User: A phenylalanine sits on one of the target's helices, in a site that mixes hydrophobic and charged side chains. The target is the small subunit of 3-isopropylmalate dehydratase from Bacillales: MIFSGNALVLGDNINTDLIIAGRHVASTDPIELSKYLFQDLDGDFINKIQYGDILIGGQNFGCGSSREHAPLAIKGAGISCVIAPSFSRIFFRNCINVGLPIIQCSKVNQVTKNFEKVRVNIKKGMAQNLTNGMEFKAQPIPDFIIGIMEAGGILEKIKKEMLQNN

The starting design is a three-helix minibinder: MKEVDKILENYALRKAAEAVEKGDEEEFVKAMAELFSLLIGGFTPEEYYEEFKEEFRKYFKELQEELQ

Computed backbone of the complex, before any changes:
């Protein structure tokens, strides 16, 4: 699982209501949700995204409510991966559940500018800023969680397990 | 990487799948709570059960429909 894209850089304490406001969560369709991604932060945010771009946050990314709508909105916008030094536990779980790749990696948002080129290798636990040449060692992700990400989420992983049983 | 954790995770995943195949919603919810406690931590299996049981029940219904 290797991703490359432009950096979309955010700060600390990006809560789920900032990711997608509660007034927009009537649907669970990622494409519909993505129209409102970060609308309250920057009404033009969705228009700055190119397919495969990488979201880079600060501490405590995804704090707040437990809604799966936040990672669905991010995924629906075409963001390939989220990098942050820490995630709220509930947000981390919800990303794994919906198959949105994430990686815990310190200080990337402090030394990366918006729209710089970034590459992530989930299996090796590495992030690279290709524009400034910096490399970052991330926290390892257990193989089981990587398997859920590769399946496209927990429901897809369970479906595969059911097929193996017959 | 801990071998014991891998064994427990695979067992919980298999139990969840088997519960869907048997139509046992409560067993599925318990298996999912155990799986998430192992994968993410922070909560005990009982805490994951109480906090997310309705979400896990929704997953069960979706997976049951896939069997049809």
């Amino acid at each position: 699982m290797i991703f490359s894209g432009n950096a979309l850089v955010l700060g600390d304490n990006i809560n789920t209501d900032l990711i997608i406001a509660g007034r927009h969560v009537a649907s669970t369709d990622p494409i519909e949700l993505s129209k409102y991604l970060f609308q309250d932060l920057d009404g033009d945010f969705i228009n700055k995204i190119q397919y495969g771009d990488i979201l880079i946050g600060g501490q405590n990314f995804g704090c707040g409510s437990s809604r799966e709508h936040a990672p669905l909105a991010i995924k629906g916008a075409g963001i390939s991966c989220v990098i942050a030094p820490s995630f709220s536990r509930i947000f981390f779980r919800n990303c794994i559940n919906v198959g949105l790749p994430i990686i815990q990696c310190s200080k990337v948002n402090q030394v990366t500018k918006n729209f710089e080129k970034v590459r992530v290798n989930i299996k090796k636990g590495m992030a690279q800023n290709l524009t400034n040449g910096m490399e970052f060692k991330a926290q390892p992700i257990p193989d089981f969680i990587i398997g859920i990400m590769e399946a496209g989420g927990i429901l897809e992983k369970i479906k595969k397990e059911m097929l193996q049983n017959n | 990487m801990k071998e014991v954790d891998k064994i427990l995770e695979n067992y919980a995943l298999r139990k969840a799948a088997e519960a869907v195949e048997k139509g046992d919603e409560e067993e599925f919810v318990k298996a999912m709570a155990e799986l998430f406690s192992l994968l993410i931590g922070g909560f005990t299996p009982e805490e994951y059960y109480e906090e997310f049981k309705e979400e896990f029940r929704k997953y069960f219904k979706e997976l049951q429909e896939e069997l049809q």

Expert: That is target F144, touched by the binder's first two helices. Every structure and outcome here is computed, with no experimental check. Each round edits the template, the best binder so far; edited residues are the binder's, and their partners are the target's.

User: Round 1 makes L39A, E55Q and K58R. L39 touches F144 and I145, E55 pairs with R93 but lies near E68, and K58 has no steady partner. Improvement or regression?

Expert: A predicted improvement, so all three are carried forward. A39 keeps F144, Q55 hydrogen-bonds to N94, and R58 forms a salt bridge with E68. Replacing repulsion near E68 with attraction probably helps.

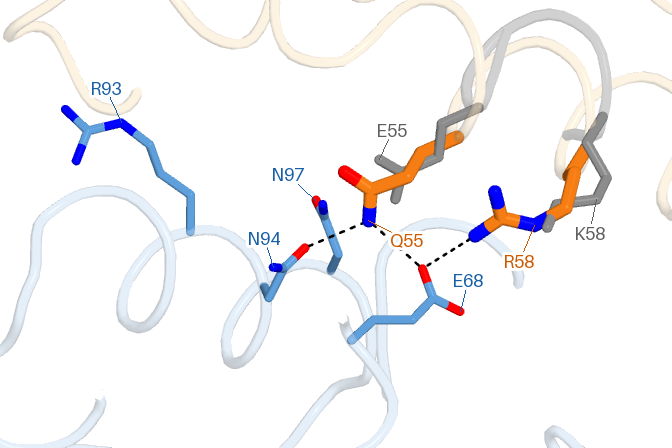
E55Q and K58R near target E68, R93 and N94, with old side chains gray, new ones orange and target residues blue. Each close-up shows one of several predicted models, with close polar atoms joined by dashes; the discussion ignores those that don't recur across predictions.

User: Imagine I40N, E66K and L67M. I40 touches F92, R93 and I145, E66 pairs with K159, and L67 meets M162. How does affinity compare?

Expert: Predicted affinity is comparable, so the template stays. N40 keeps only R93, K66 loses its partner, and M67 still meets M162. The lost contacts seem dispensable.

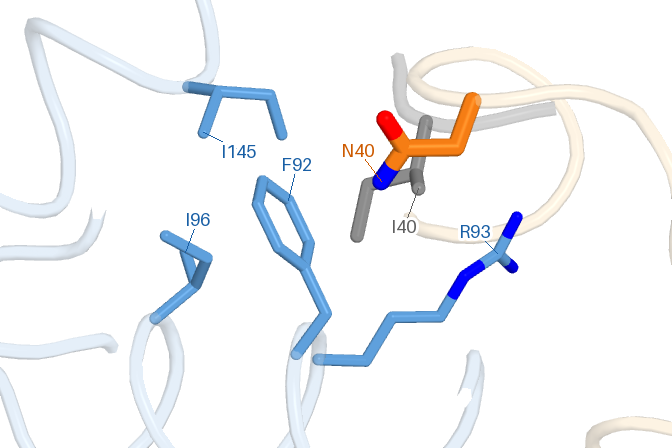
I40N beside target F92, R93 and I145.

User: Tag F28L, E51R and L63A as better, worse or tie. F28 touches I158, E51 touches I90, and L63 lies against L155, I158 and K159.

Expert: Far worse in prediction. No reliable binding mode emerges, perhaps because shrinking two side chains uncovers I158.

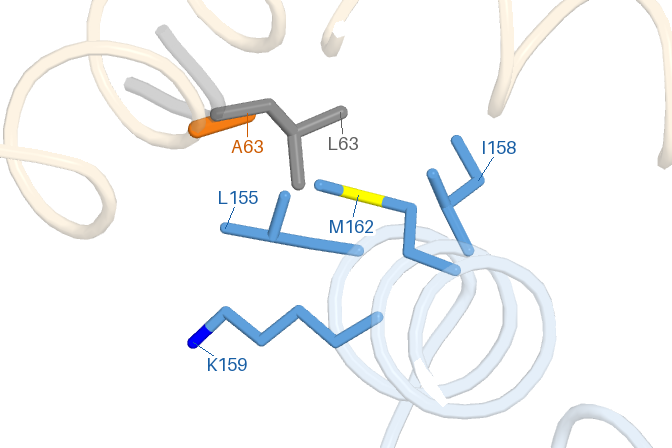
L63A near target L155, I158 and K159.

User: Round 4 tries E9V, on helix 1 against F144, and I40E, on helix 2 against F92, R93 and I145. Gain or loss?

Expert: A predicted gain, and the new template. V9 offers F144 a nonpolar neighbour, while E40 forms a salt bridge with R93. Either could be responsible.

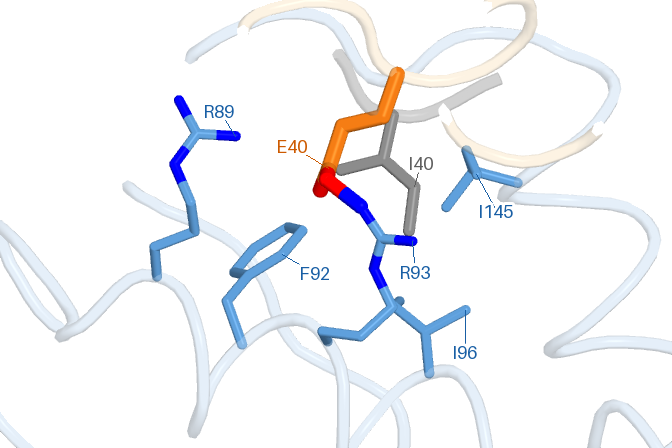
I40E near target R89, R93 and I145.

User: Suppose L13H, R14N and Y59R. L13 touches F144, K157, I158 and E161, R14 pairs with E161, and Y59 hydrogen-bonds to E68 and touches I154 and L155.

Expert: Expected affinity is far lower, with no trustworthy placement of the binder. Polar replacements at 13 and 59 plausibly suit their hydrophobic surroundings poorly.

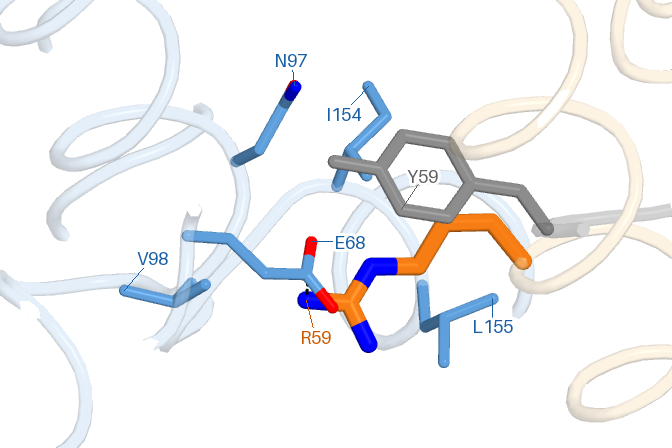
Y59R near target E68, I154 and L155.

User: What tag fits L13P with E21R? L13 has the same partners, and E21 grazes M162 and N165.

Expert: Far worse, as modelled. R21 hydrogen-bonds to the backbone of M162, but P13 retains only E161. Proline probably also disturbs helix 1.

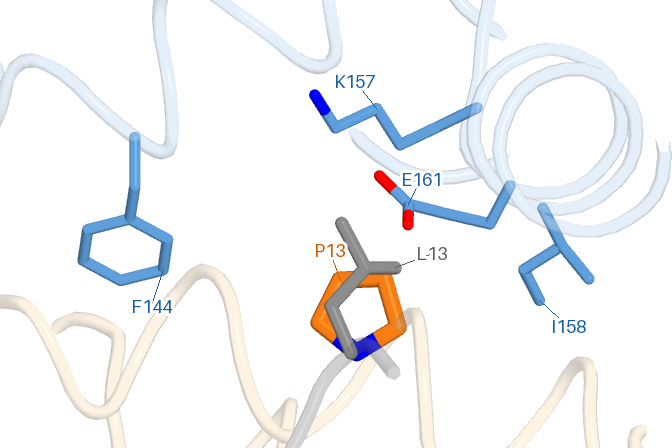
L13P near target F144, I158 and E161.

User: Round 7 combines L13Q, at that same spot, with E62F, where helix 3 touches L155. Improvement or regression?

Expert: A large predicted regression. F62 keeps L155, and Q13 hydrogen-bonds to E161 but loses I158, as does binder F28. The hydrogen bond seems a poor exchange for hydrophobic packing.

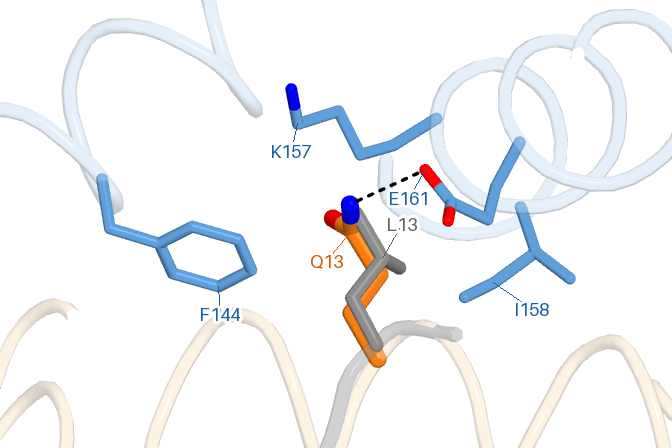
L13Q near target F144, I158 and E161.

User: Picture L13F with F36L. L13 spans F144 to E161, and F36 on helix 2 touches R93, I145, I148 and I154.

Expert: Predicted affinity is lower. F13 keeps leucine's partners, whereas L36 only brushes N97 and I148, suggesting it is too short.

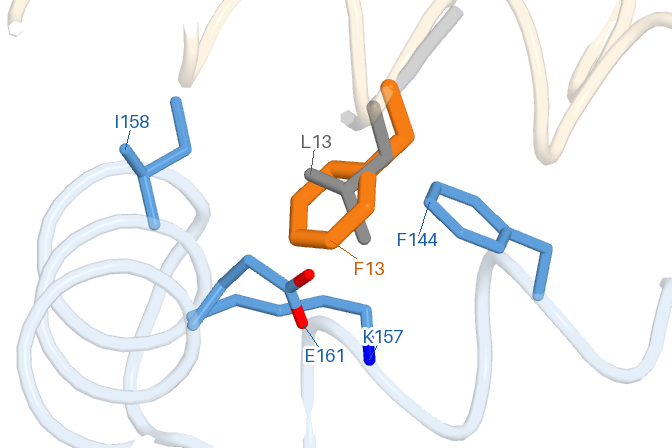
L13F near target F144, K157 and I158.

User: Tag A17S, L35I and E62D. A17 rests against E161 and M162, L35 against F144, and E62 against L155.

Expert: Worse, by prediction. S17 adds a hydrogen bond to N165 and I35 keeps F144, but the shorter D62 hardly reaches L155. Binder R14 also loses its salt bridge. All three residues favor helices less than those they replace, which may contribute.

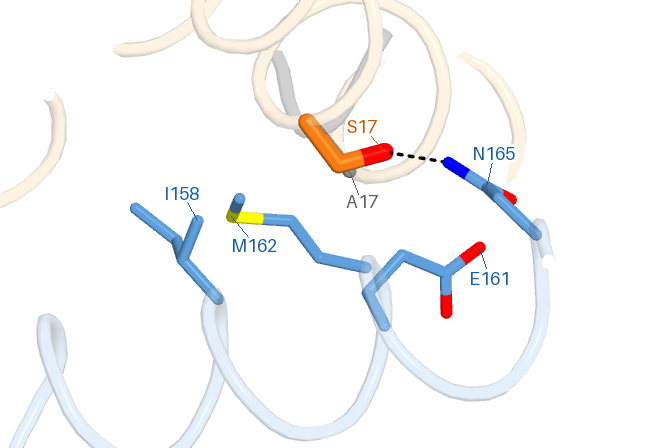
A17S near target E161, M162 and N165.

User: Round 10 tries A17S with E18V and Q55M. A17 meets E161 and M162, E18 grazes N165, and Q55 hydrogen-bonds to E68 and N94. Gain or loss?

Expert: A predicted loss. S17 again bonds to N165 and V18 still grazes it. M55 cannot replace glutamine's hydrogen bonds, a likely cost.

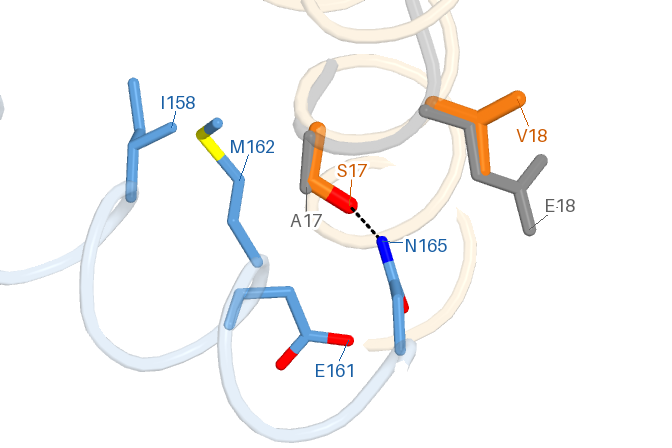
A17S and E18V near target M162 and N165.

User: Imagine L13F with L63V. Both leucines touch I158, and L63 also meets L155 and K159.

Expert: Computed affinity is far lower. F13 holds its contacts, but V63 makes only glancing ones, and binder A17 loses E161 and M162. Position 63 appears to need leucine's reach.

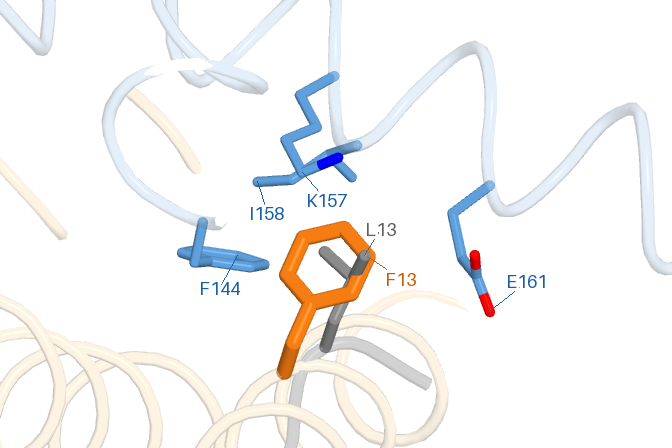
L13F beside target F144, I158 and E161.

User: Which tag suits L13F, D24E and F36L? L13 lies against F144 and I158, F36 against I148 and I154, and D24 is in a loop with no steady partner.

Expert: Worse, in the prediction. F13 shifts toward I148 and off F144, L36 only skims R93 and N97, and E24 stays unengaged. This echoes round 8.

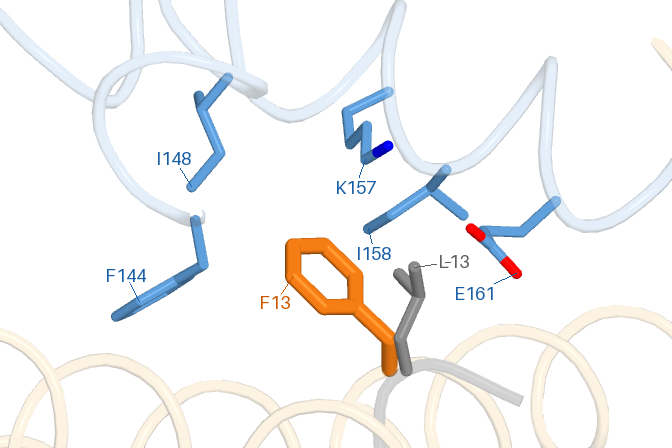
L13F near target F144, I148 and I158.

User: Round 13 makes F43E, in a loop against R89, and E62L, against L155. Improvement or regression?

Expert: A predicted improvement, and both enter the template. E43 forms a salt bridge with R89, as does binder E51, while L62 packs against L155. Each new side chain complements its partner, so the credit may be shared.

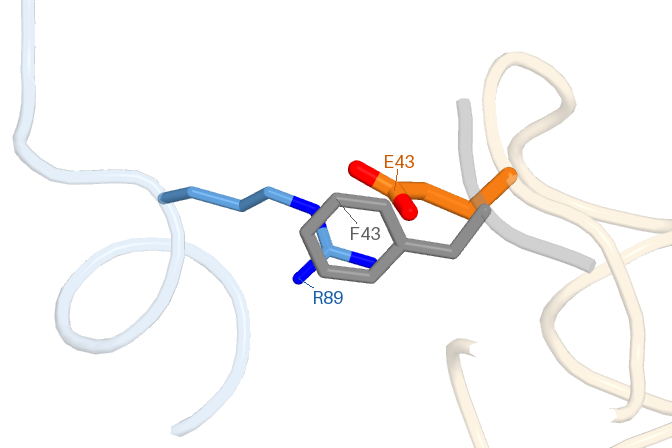
F43E beside target R89.

User: Suppose L13F with E21R. L13 keeps its usual partners, and E21 now touches M162.

Expert: Expected affinity is lower. F13 adds I148, and R21 bonds to the backbones of M162 and N165. However, binder R14 loses E161 and binder F36 loses I148, which may outweigh those gains.

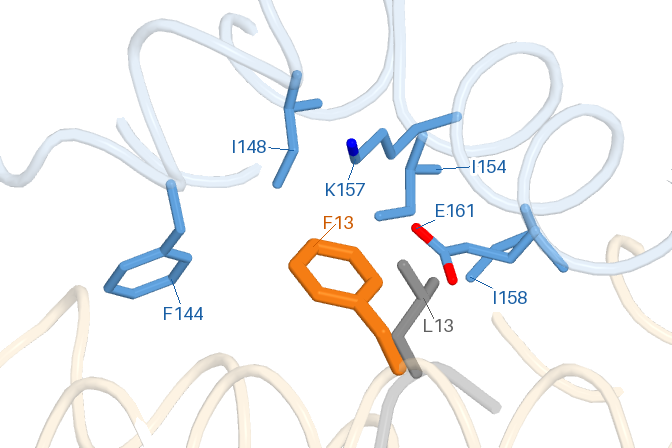
L13F near target I148, I158 and E161.

User: Tag L13F, Y48E and E66A. L13 touches F144 and I158, Y48 hydrogen-bonds to R93, and E66 pairs with K159.

Expert: A predicted tie, leaving the template unchanged. F13 adds I148, E48 pairs with R89, and A66 scarcely meets K159. The new salt bridge may offset losses, including binder R14's bridge to E161.

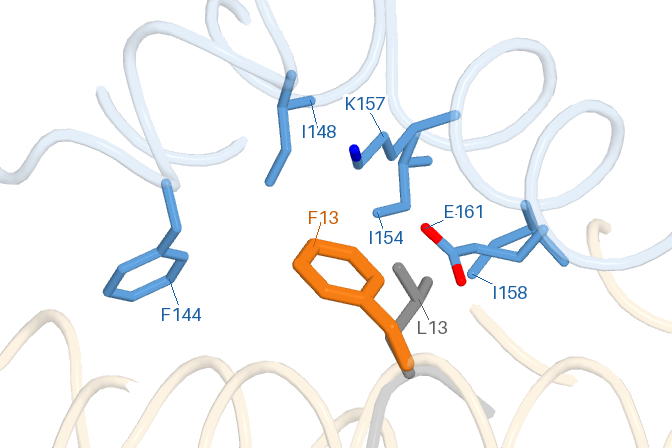
L13F among target F144, I148 and I154.

User: Round 16 tries L13F, S37D and L62I. L13 is as before, S37 has no steady partner, and L62 touches L155. Gain or loss?

Expert: A predicted loss. F13 adds I148, D37 stays unengaged, and I62 keeps L155. Binder R14 again loses E161 and binder M32 loses I158, so the bulkier ring may unsettle nearby packing.

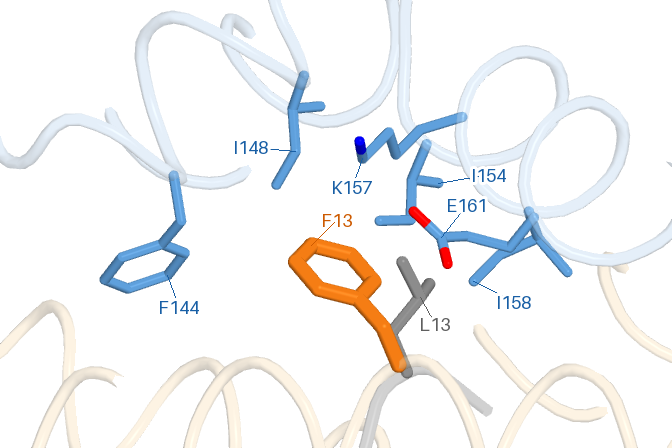
L13F near target I148, K157 and E161.

User: Picture F36L, S37D and Y48E. F36 touches R93, I148 and I154, S37 is free, and Y48 bonds to R93.

Expert: Predicted affinity is lower. E48 pairs with R89 and R93, and D37 remains free. L36 keeps only R93, and binder L13 loses F144 and I158. Salt bridges apparently cannot make up for that packing.

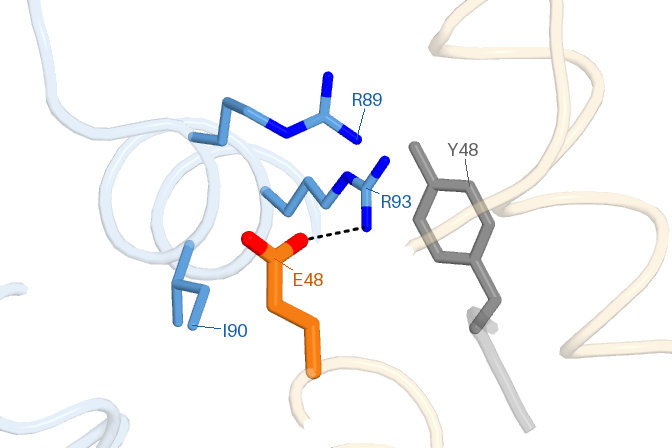
Y48E near target R89, I90 and R93, with the old binder laid onto the new pose.

User: What tag goes with E21R, E40V and Q55R? E21 touches M162, E40 pairs with R93, and Q55 bonds to E68 and N94.

Expert: Far worse, as modelled. R21 gains backbone hydrogen bonds and R55 pairs with E68, but V40 cannot form a salt bridge, and binder E43 and Y48 lose their bonds to R89 and R93. Extra positive charge may be unwelcome near those arginines.

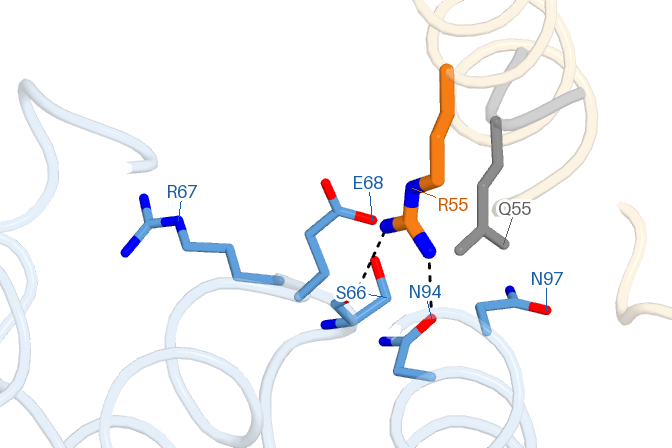
Q55R near target S66, E68 and N94.

User: Round 19 makes R14Q and E66V. R14 pairs with E161 and bonds to N165, while E66 pairs with K159. Improvement or regression?

Expert: A predicted regression. Q14 only brushes its partners, and V66 touches K159 without a charge. Since earlier variants tied without E66, losing R14 is the likelier cause, though one also tied without R14's salt bridge.

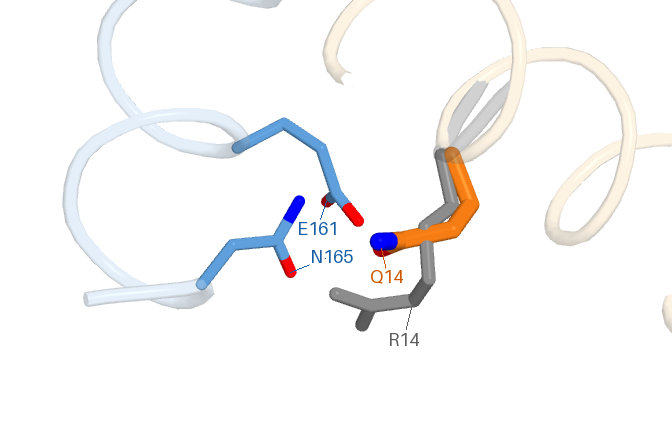
R14Q near target E161 and N165.

User: Which design comes out best, and what does this target want?

Expert: The round 13 template, predicted to be far better than the start, with a confidently modelled interface. It carries E9V, L39A, I40E, F43E, E55Q, K58R and E62L: MKEVDKILVNYALRKAAEAVEKGDEEEFVKAMAELFSLAEGGETPEEYYEEFKEQFRRYFKLLQEELQ

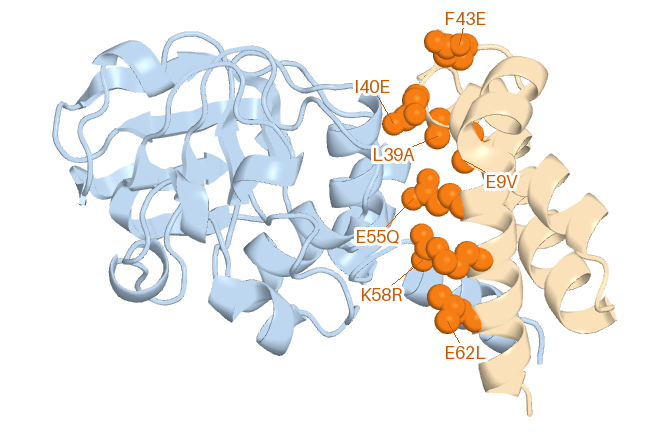
The final complex, with the target pale blue, the binder pale orange and the changed side chains as orange spheres.

The predictions favor hydrophobic cover for target F144, I148, I154, L155 and I158, supplied chiefly by binder L13, F28, F36, Y59 and L63, with V9 and L62 alongside. Around that patch they favor matched polar groups: binder glutamates at 40 and 43 for target R93 and R89, binder Q55 and R58 for target E68, and binder R14 for target E161. Binder position 66 appears tolerant.

Because edits come in groups, individual effects remain inferences. The predictions argue against proline or polar residues at binder position 13, where phenylalanine at best ties. They also disfavor serine at 17, arginine at 21, and smaller side chains at 36 or 63.